# Redesigning a minibinder against a bacterial EthD domain-containing protein

The surface this binder covers on its target, a bacterial EthD domain-containing protein, combines a helical stretch rich in charged side chains with hydrophobic residues on a neighbouring strand. All structures and outcomes here are computed, not measured.

Target sequence: MHKLMVFIRRPADPAEFEERWSHEFVPRAERMPGVRRVTLTRVTGGLPGSLDLHLVHEFYFDDADTLRAAMESPEGRQAGQALMAFASAEVTLTFAEHLEMDLDNTPGAG

Starting binder sequence: SKKVLSDAQLDKLETNFIFFITGFLPPEKFRALIKAIVKSPEEKQQLYDYLKERAEKSKGLTEEEKKEAIAALAEALGLN

Here is the predicted structure of the unmutated complex.
Amino acid sequence: MHKLMVFIRRPADPAEFEERWSHEFVPRAERMPGVRRVTLTRVTGGLPGSLDLHLVHEFYFDDADTLRAAMESPEGRQAGQALMAFASAEVTLTFAEHLEMDLDNTPGAG
Amino acid sequence: SKKVLSDAQLDKLETNFIFFITGFLPPEKFRALIKAIVKSPEEKQQLYDYLKERAEKSKGLTEEEKKEAIAALAEALGLN
């Protein structure tokens, strides 16, 4: 799988930021074609002097071409425009390959 | 010695090209990235051909938007 990662640094007013985020960005971003899964991570702490992240919002796609098409679509561009209108200083984006493995939870007392 | 961009360099430039054409990366920052990575006319032509082909195959852009993206690419590379 591939994903768009949206890293959000700590805003000056987190409550105001999250209101615009949830009403202006999220509904548009969720309409991007090919989105399979959406996750939101709220950062609760970190080492001093690190990235100072507040949120990590991730959008999952089957492959890199599907992710690219979503970004380039009208829905993707509209989501980006909405985001950059209020969060241009707080936001960084990356593309990533996502690898995961489900561990077998069979009771293992031998 | 071959003057070609590596796969990793092309991936980085394509990712940032997508950010450039979708409005997340200002044109001056995209040009600065090109200048930092692309050192020869051969690499410049390689990048143009690569990104032009990728733009032409886009599923998310209209035909008009593909033309605009390719024109913006050419301008960012100084090929127009």
């Amino acid at each position: 799988m591939h994903k768009l990662m949206v890293f959000i640094r700590r805003p000056a007013d987190p409550a105001e930021f999250e209101e615009r985020w949830s009403h202006e960005f999220v509904p548009r971003a969720e309409r991007m074609p090919g989105v399979r899964r959406v996750t939101l991570t709220r950062v609760t702490g970190g080492l001093p002097g690190s990235l100072d992240l507040h949120l990590v919002h991730e959008f999952y796609f089957d492959d890199a071409d599907t992710l690219r098409a979503a970004m380039e679509s009208p829905e993707g561009r509209q989501a980006g425009q909405a985001l950059m209108a209020f969060a241009s200083a707080e936001v960084t984006l990356t593309f990533a390959e996502h690898l995961e493995m489900d561990l077998d939870n069979t009771p293992g007392a031998g | 010695s071959k003057k070609v961009l590596s796969d990793a360099q092309l991936d980085k430039l394509e990712t940032n090209f997508i950010f450039f054409i979708t409005g997340f990366l200002p044109p001056e920052k995209f040009r600065a990235l090109i200048k930092a990575i692309v050192k020869s006319p051969e690499e410049k032509q390689q990048l143009y051909d690569y990104l032009k082909e990728r733009a032409e195959k886009s599923k998310g852009l209209t035909e008009e938007e593909k033309k605009e993206a390719i024109a913006a690419l050419a301008e960012a590379l100084g090929l127009n």

The target's helices supply R68, M71, E72, R77, G80 and M84, and its strand supplies L93 and F95. The 80-residue binder meets them mainly with helix 1 and two loops. Each variant mutates the baseline, the best binder so far.

## 1. I18W, T22K and G60L

In binder helix 1, I18 rests against target R68 and F95, and T22 against target E72. Loop residue G60 skims the target around E72. Incorporating I18W, T22K and G60L is predicted to reduce affinity sharply. No reliable binding arrangement emerges. All three side chains grow, so crowding is plausible, though none can be singled out.

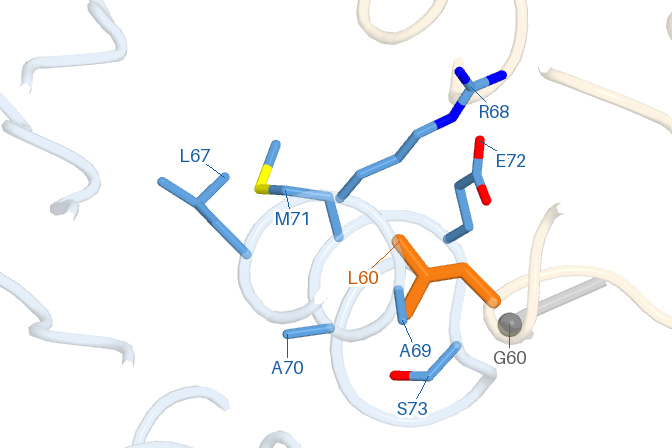
G60L near target residues L67 to S73, overlaid on the baseline pose, with the old side chain gray, the new one orange and target residues blue. Dashes in these pictures mark polar contacts in a single prediction; the text follows the consensus of the predictions, so the two can differ.

## 2. L61E

Binder loop residue L61 leans on target E72. L61E is predicted to disfavor binding. The glutamate forms a salt bridge with target R77, but binder E65 loses its own, and the new negative charge sits beside target E72. Repulsion probably adds to the cost of an unhelpful exchange.

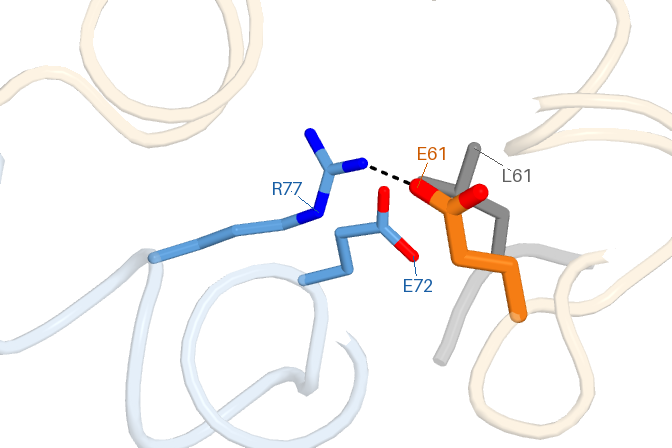
L61E with target E72 and R77.

## 3. A55L

A55, in binder helix 3, just brushes target R68. Judged against the baseline, the A55L variant's predicted hold is neither firmer nor looser. Leucine also only grazes that arginine, so its extra bulk apparently finds little to do.

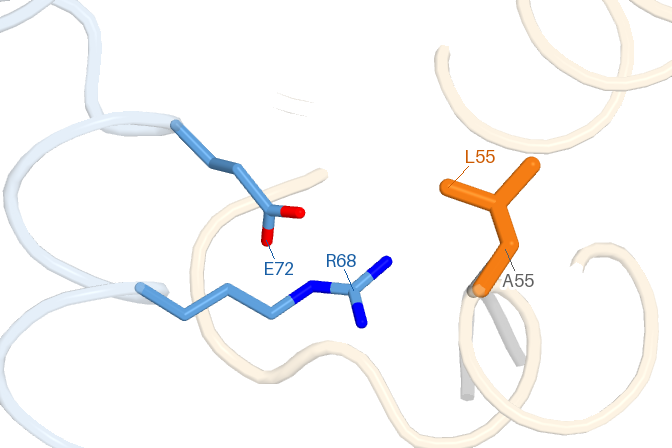
A55L with target R68 and E72.

## 4. I18N

Binder I18 lies against target R68 and F95. Incorporating I18N is expected to reduce affinity greatly. The binder no longer has a dependable modelled position. A polar amide is probably a poor substitute for isoleucine against an aromatic ring and arginine's hydrocarbon stem.

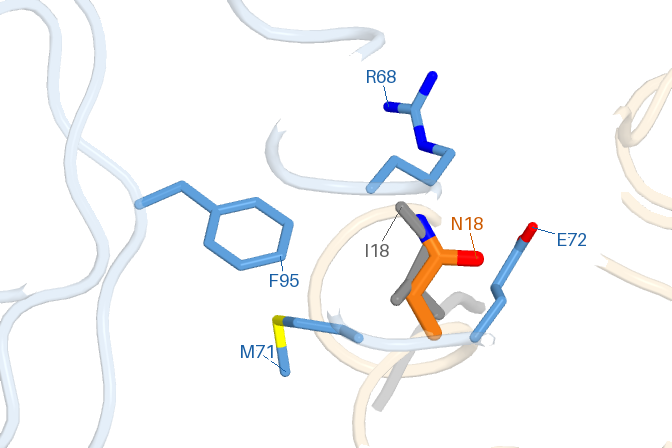
I18N with target R68, M71, E72 and F95.

## 5. F19L

F19, in binder helix 1, contacts target M71, L93 and F95. F19L has a neutral predicted influence on binding. Leucine keeps both strand contacts, while binder T22 takes up contact with target M71. A smaller hydrophobic side chain seems sufficient.

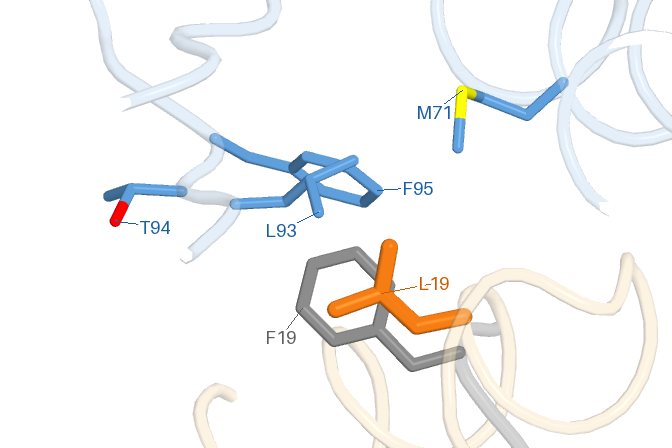
F19L with target M71, L93, T94 and F95.

## 6. F19L, F24A and E28D

This variant pairs F19L with F24A, in a loop where phenylalanine meets target M71, G80, M84 and L93, and E28D, in helix 2 and without lasting target contact. Its predicted hold matches the baseline's. L19 still meets the strand, D28 stays clear, and A24 only skims the target. The ring at binder position 24 appears dispensable here.

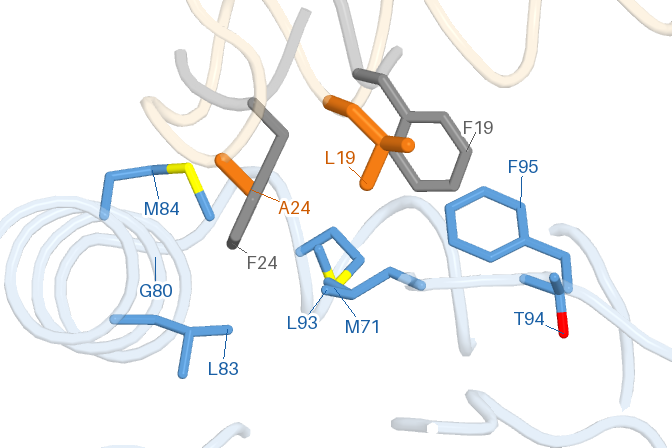
F19L and F24A with target M71, G80, M84, L93 and F95.

## 7. E14S, R54M and L61N

Binder E14 in helix 1 forms a salt bridge with target R68. Binder R54 in helix 3 forms one with target D65, while lying near the like-charged R68, and binder L61 touches target E72. Incorporating E14S, R54M and L61N is predicted to reduce affinity. The placement becomes uncertain. Removing two salt bridges and a hydrophobic side chain offers several inseparable explanations.

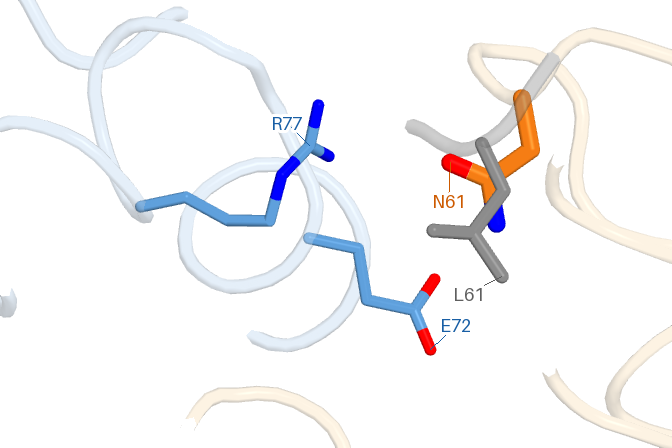
L61N with target E72 and R77, overlaid on the baseline pose.

## 8. T15H, R54Y and A55G

T15 in binder helix 1 contacts target F95, while binder R54 pairs with target D65 and binder A55 grazes target R68. Together, T15H, R54Y and A55G are predicted to disfavor binding. No trustworthy arrangement is found. Histidine might crowd the target's F95, or glycine might loosen binder helix 3.

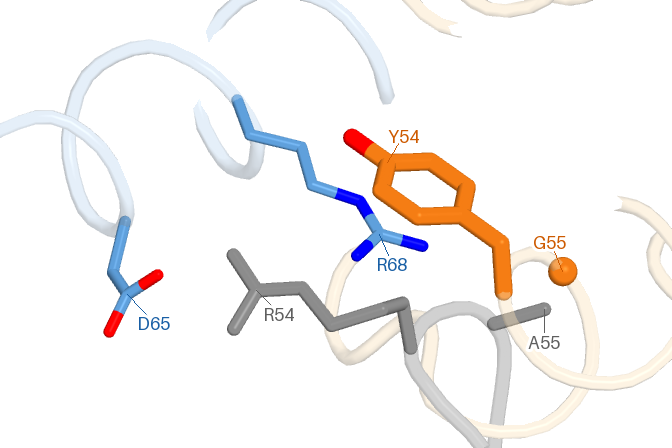
R54Y and A55G with target D65 and R68.

## 9. I21Y

I21, in binder helix 1, rests on target E72. Judged against the baseline, the I21Y variant's predicted hold is firmer. Tyrosine keeps that packing and hydrogen-bonds to both R68 and E72 on the target. Its hydroxyl can donate and accept hydrogen bonds, which probably suits this oppositely charged pair. I21Y joins the baseline.

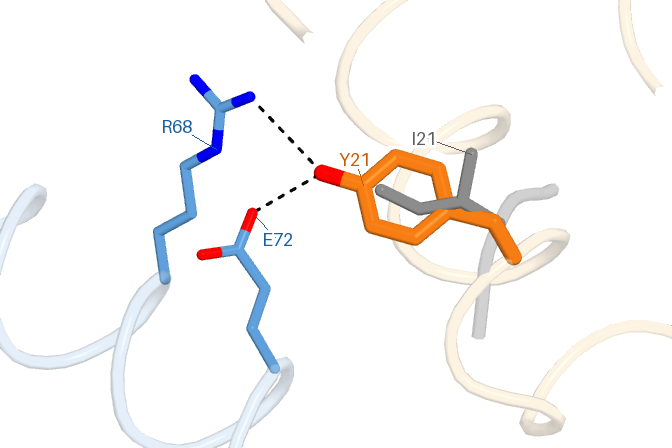
I21Y with target R68 and E72.

## 10. N16Q

N16, also in binder helix 1, makes no consistent target contact. Incorporating N16Q is predicted to boost affinity. Glutamine just reaches target L93, and binder E65 gains packing against target R77. These small changes hardly explain the gain, though glutamine's greater preference for helices may help. N16Q is carried forward.

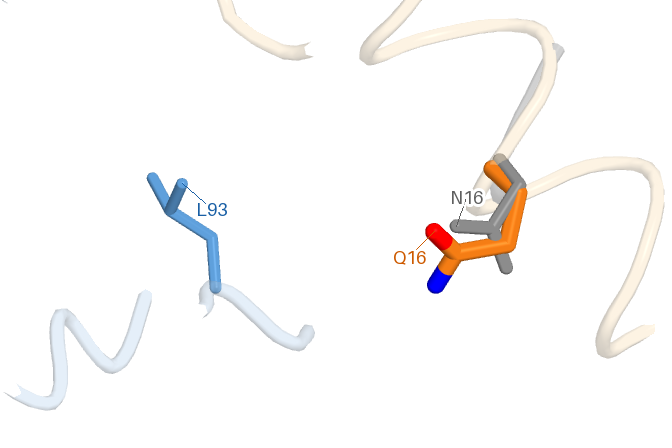
N16Q with target L93.

## 11. F24I

In the current baseline, binder F24 spreads over target M71, G76, A79, G80, L83 and L93. F24I has a neutral predicted influence on binding. Isoleucine settles on target G80 and M84, and binder T22 shifts from target M71 to R77. Lost and gained packing may balance out. The baseline keeps F24.

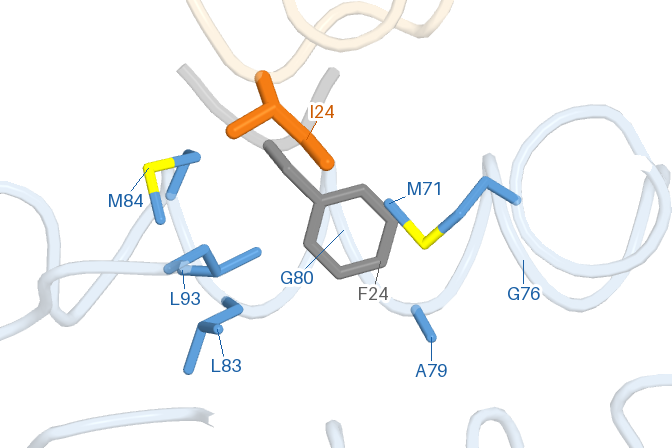
F24I with target M71, G76, A79, G80, L83, M84 and L93.

## 12. E14D, F24I and A55V

Here F24I comes with E14D, at the salt bridge to target R68, and A55V, at the edge of that same arginine. The variant's predicted hold is firmer than the baseline's. D14 keeps the bridge, V55 still only brushes the target, and I24 contacts target G80, M84 and L93. Binder T22 gains packing on target R77 and a backbone hydrogen bond with target Q81. Since F24I alone is neutral, the gain probably needs at least one of its companions. All three enter the baseline.

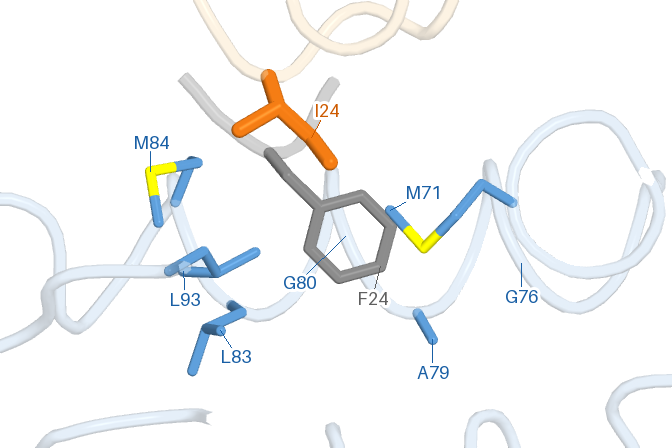
F24I with target M71, G76, A79, G80, L83, M84 and L93.

## 13. F19S, R54H and G60N

Binder F19 covers target M71, L93 and F95, binder R54 sits near target R68, and binder G60 now makes a backbone hydrogen bond with target E72. Incorporating F19S, R54H and G60N is predicted to reduce affinity sharply. H54 meets target R68 and N60 meets target A69 and E72, but S19 scarcely reaches the hydrophobic patch. The hydrogen bonds from binder positions 22 and 60 also disappear. Lost hydrophobic packing is a likely contributor, though it is not isolated.

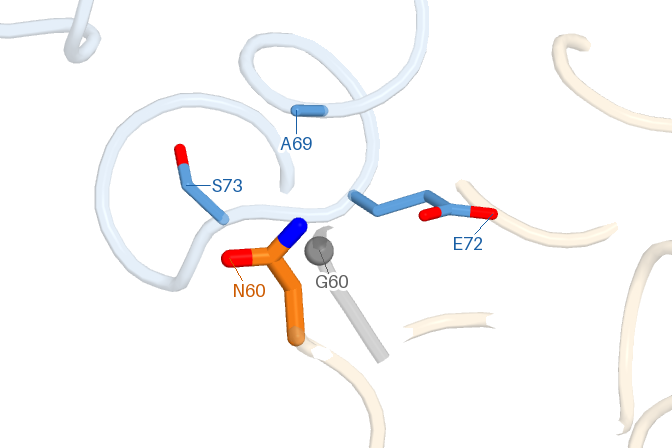
G60N with target A69, E72 and S73.

## 14. E63D

E63, in binder helix 4, has no persistent target contact. E63D is predicted to have a neutral influence on binding. Aspartate keeps the charge and likewise stays off the target, which probably explains the indifference.

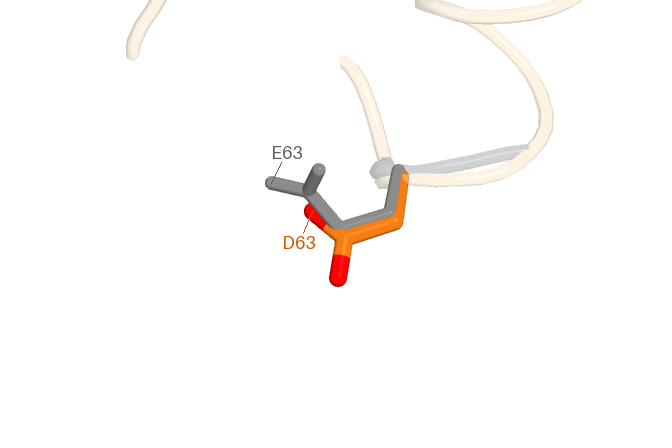
E63D, with no target residue close enough to draw.

## 15. Y21I, I24A and L61V

Binder Y21 hydrogen-bonds to target R68 and E72, binder I24 contacts target G80, M84 and L93, and binder L61 leans on target E72. With Y21I, I24A and L61V, the predicted hold is far looser than the baseline's. The binder cannot be placed with confidence. Y21I undoes an earlier gain, but the starting design had isoleucine there too, so the other trims probably add to the loss.

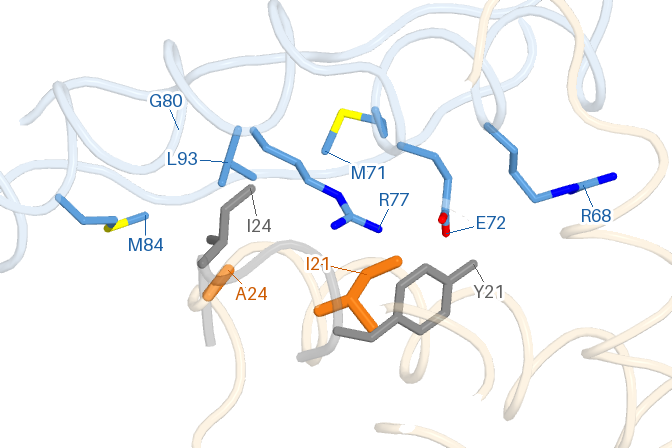
I24A and Y21I with target R68, M71, E72, R77, G80, M84 and L93.

## 16. Y21L, V55T and G60A

Binder Y21 links target R68 and E72, binder V55 grazes the former, and binder G60 hydrogen-bonds to the latter. Incorporating Y21L, V55T and G60A is expected to reduce affinity greatly. L21 loses regular target contact, T55 remains peripheral, and A60 trades the backbone hydrogen bond for packing on target A69, E72 and S73. Binder T22 also lets go of target E72 and Q81. The shared loss of polar contacts is a plausible cause.

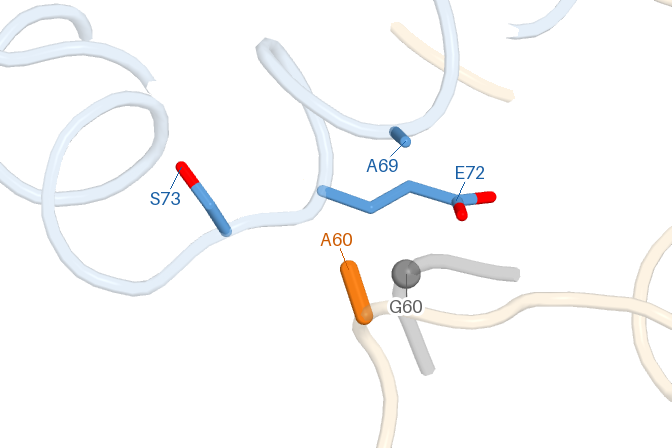
G60A with target A69, E72 and S73.

## 17. D14W, F19I and T22N

In binder helix 1, D14 pairs with target R68, F19 covers target M71, L93 and F95, and T22 engages target E72, R77 and Q81. D14W, F19I and T22N together are predicted to disfavor binding strongly. No dependable complex emerges. Tryptophan cannot preserve the salt bridge, but either other mutation could also disturb the fit.

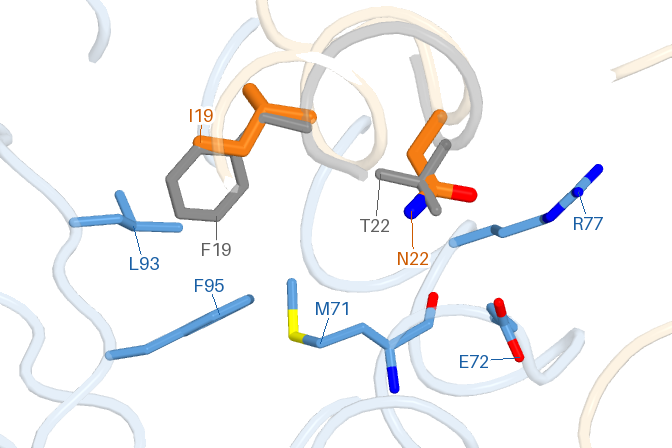
F19I and T22N with target M71, E72, R77, L93 and F95, overlaid on the baseline pose.

## What this target wants from a binder

The best design is variant 12, carrying E14D, N16Q, I21Y, F24I and A55V. Its interface is confidently modelled, and its predicted binding is far better than the starting design's.

Final binder sequence: SKKVLSDAQLDKLDTQFIFFYTGILPPEKFRALIKAIVKSPEEKQQLYDYLKERVEKSKGLTEEEKKEAIAALAEALGLN

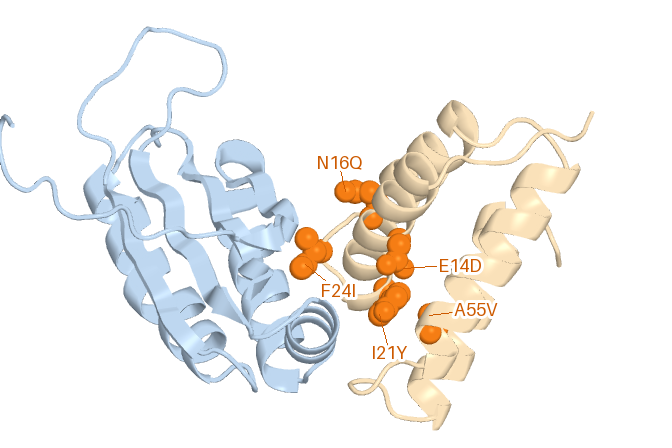
The final complex, with the target pale blue, the binder pale orange and side chains that differ from the start as orange spheres.

The predictions favor hydrophobic cover for target M71, L93 and F95, supplied by binder I18 and either phenylalanine or leucine at position 19, with T15 alongside. Binder position 24 is more forgiving of size. For target R68 and E72, they favor tyrosine at binder position 21, and the best design keeps an acid at 14. Glutamine at binder position 16 helps for less clear reasons.

Binder T22, S58, G60 and L61 surround target E72, while binder E65 pairs with target R77. Every variant replacing T22 or G60 fares much worse, although always with other mutations. The clearest things to avoid, by these predictions, are a polar residue such as asparagine at binder position 18 and a negative charge at binder position 61, beside target E72.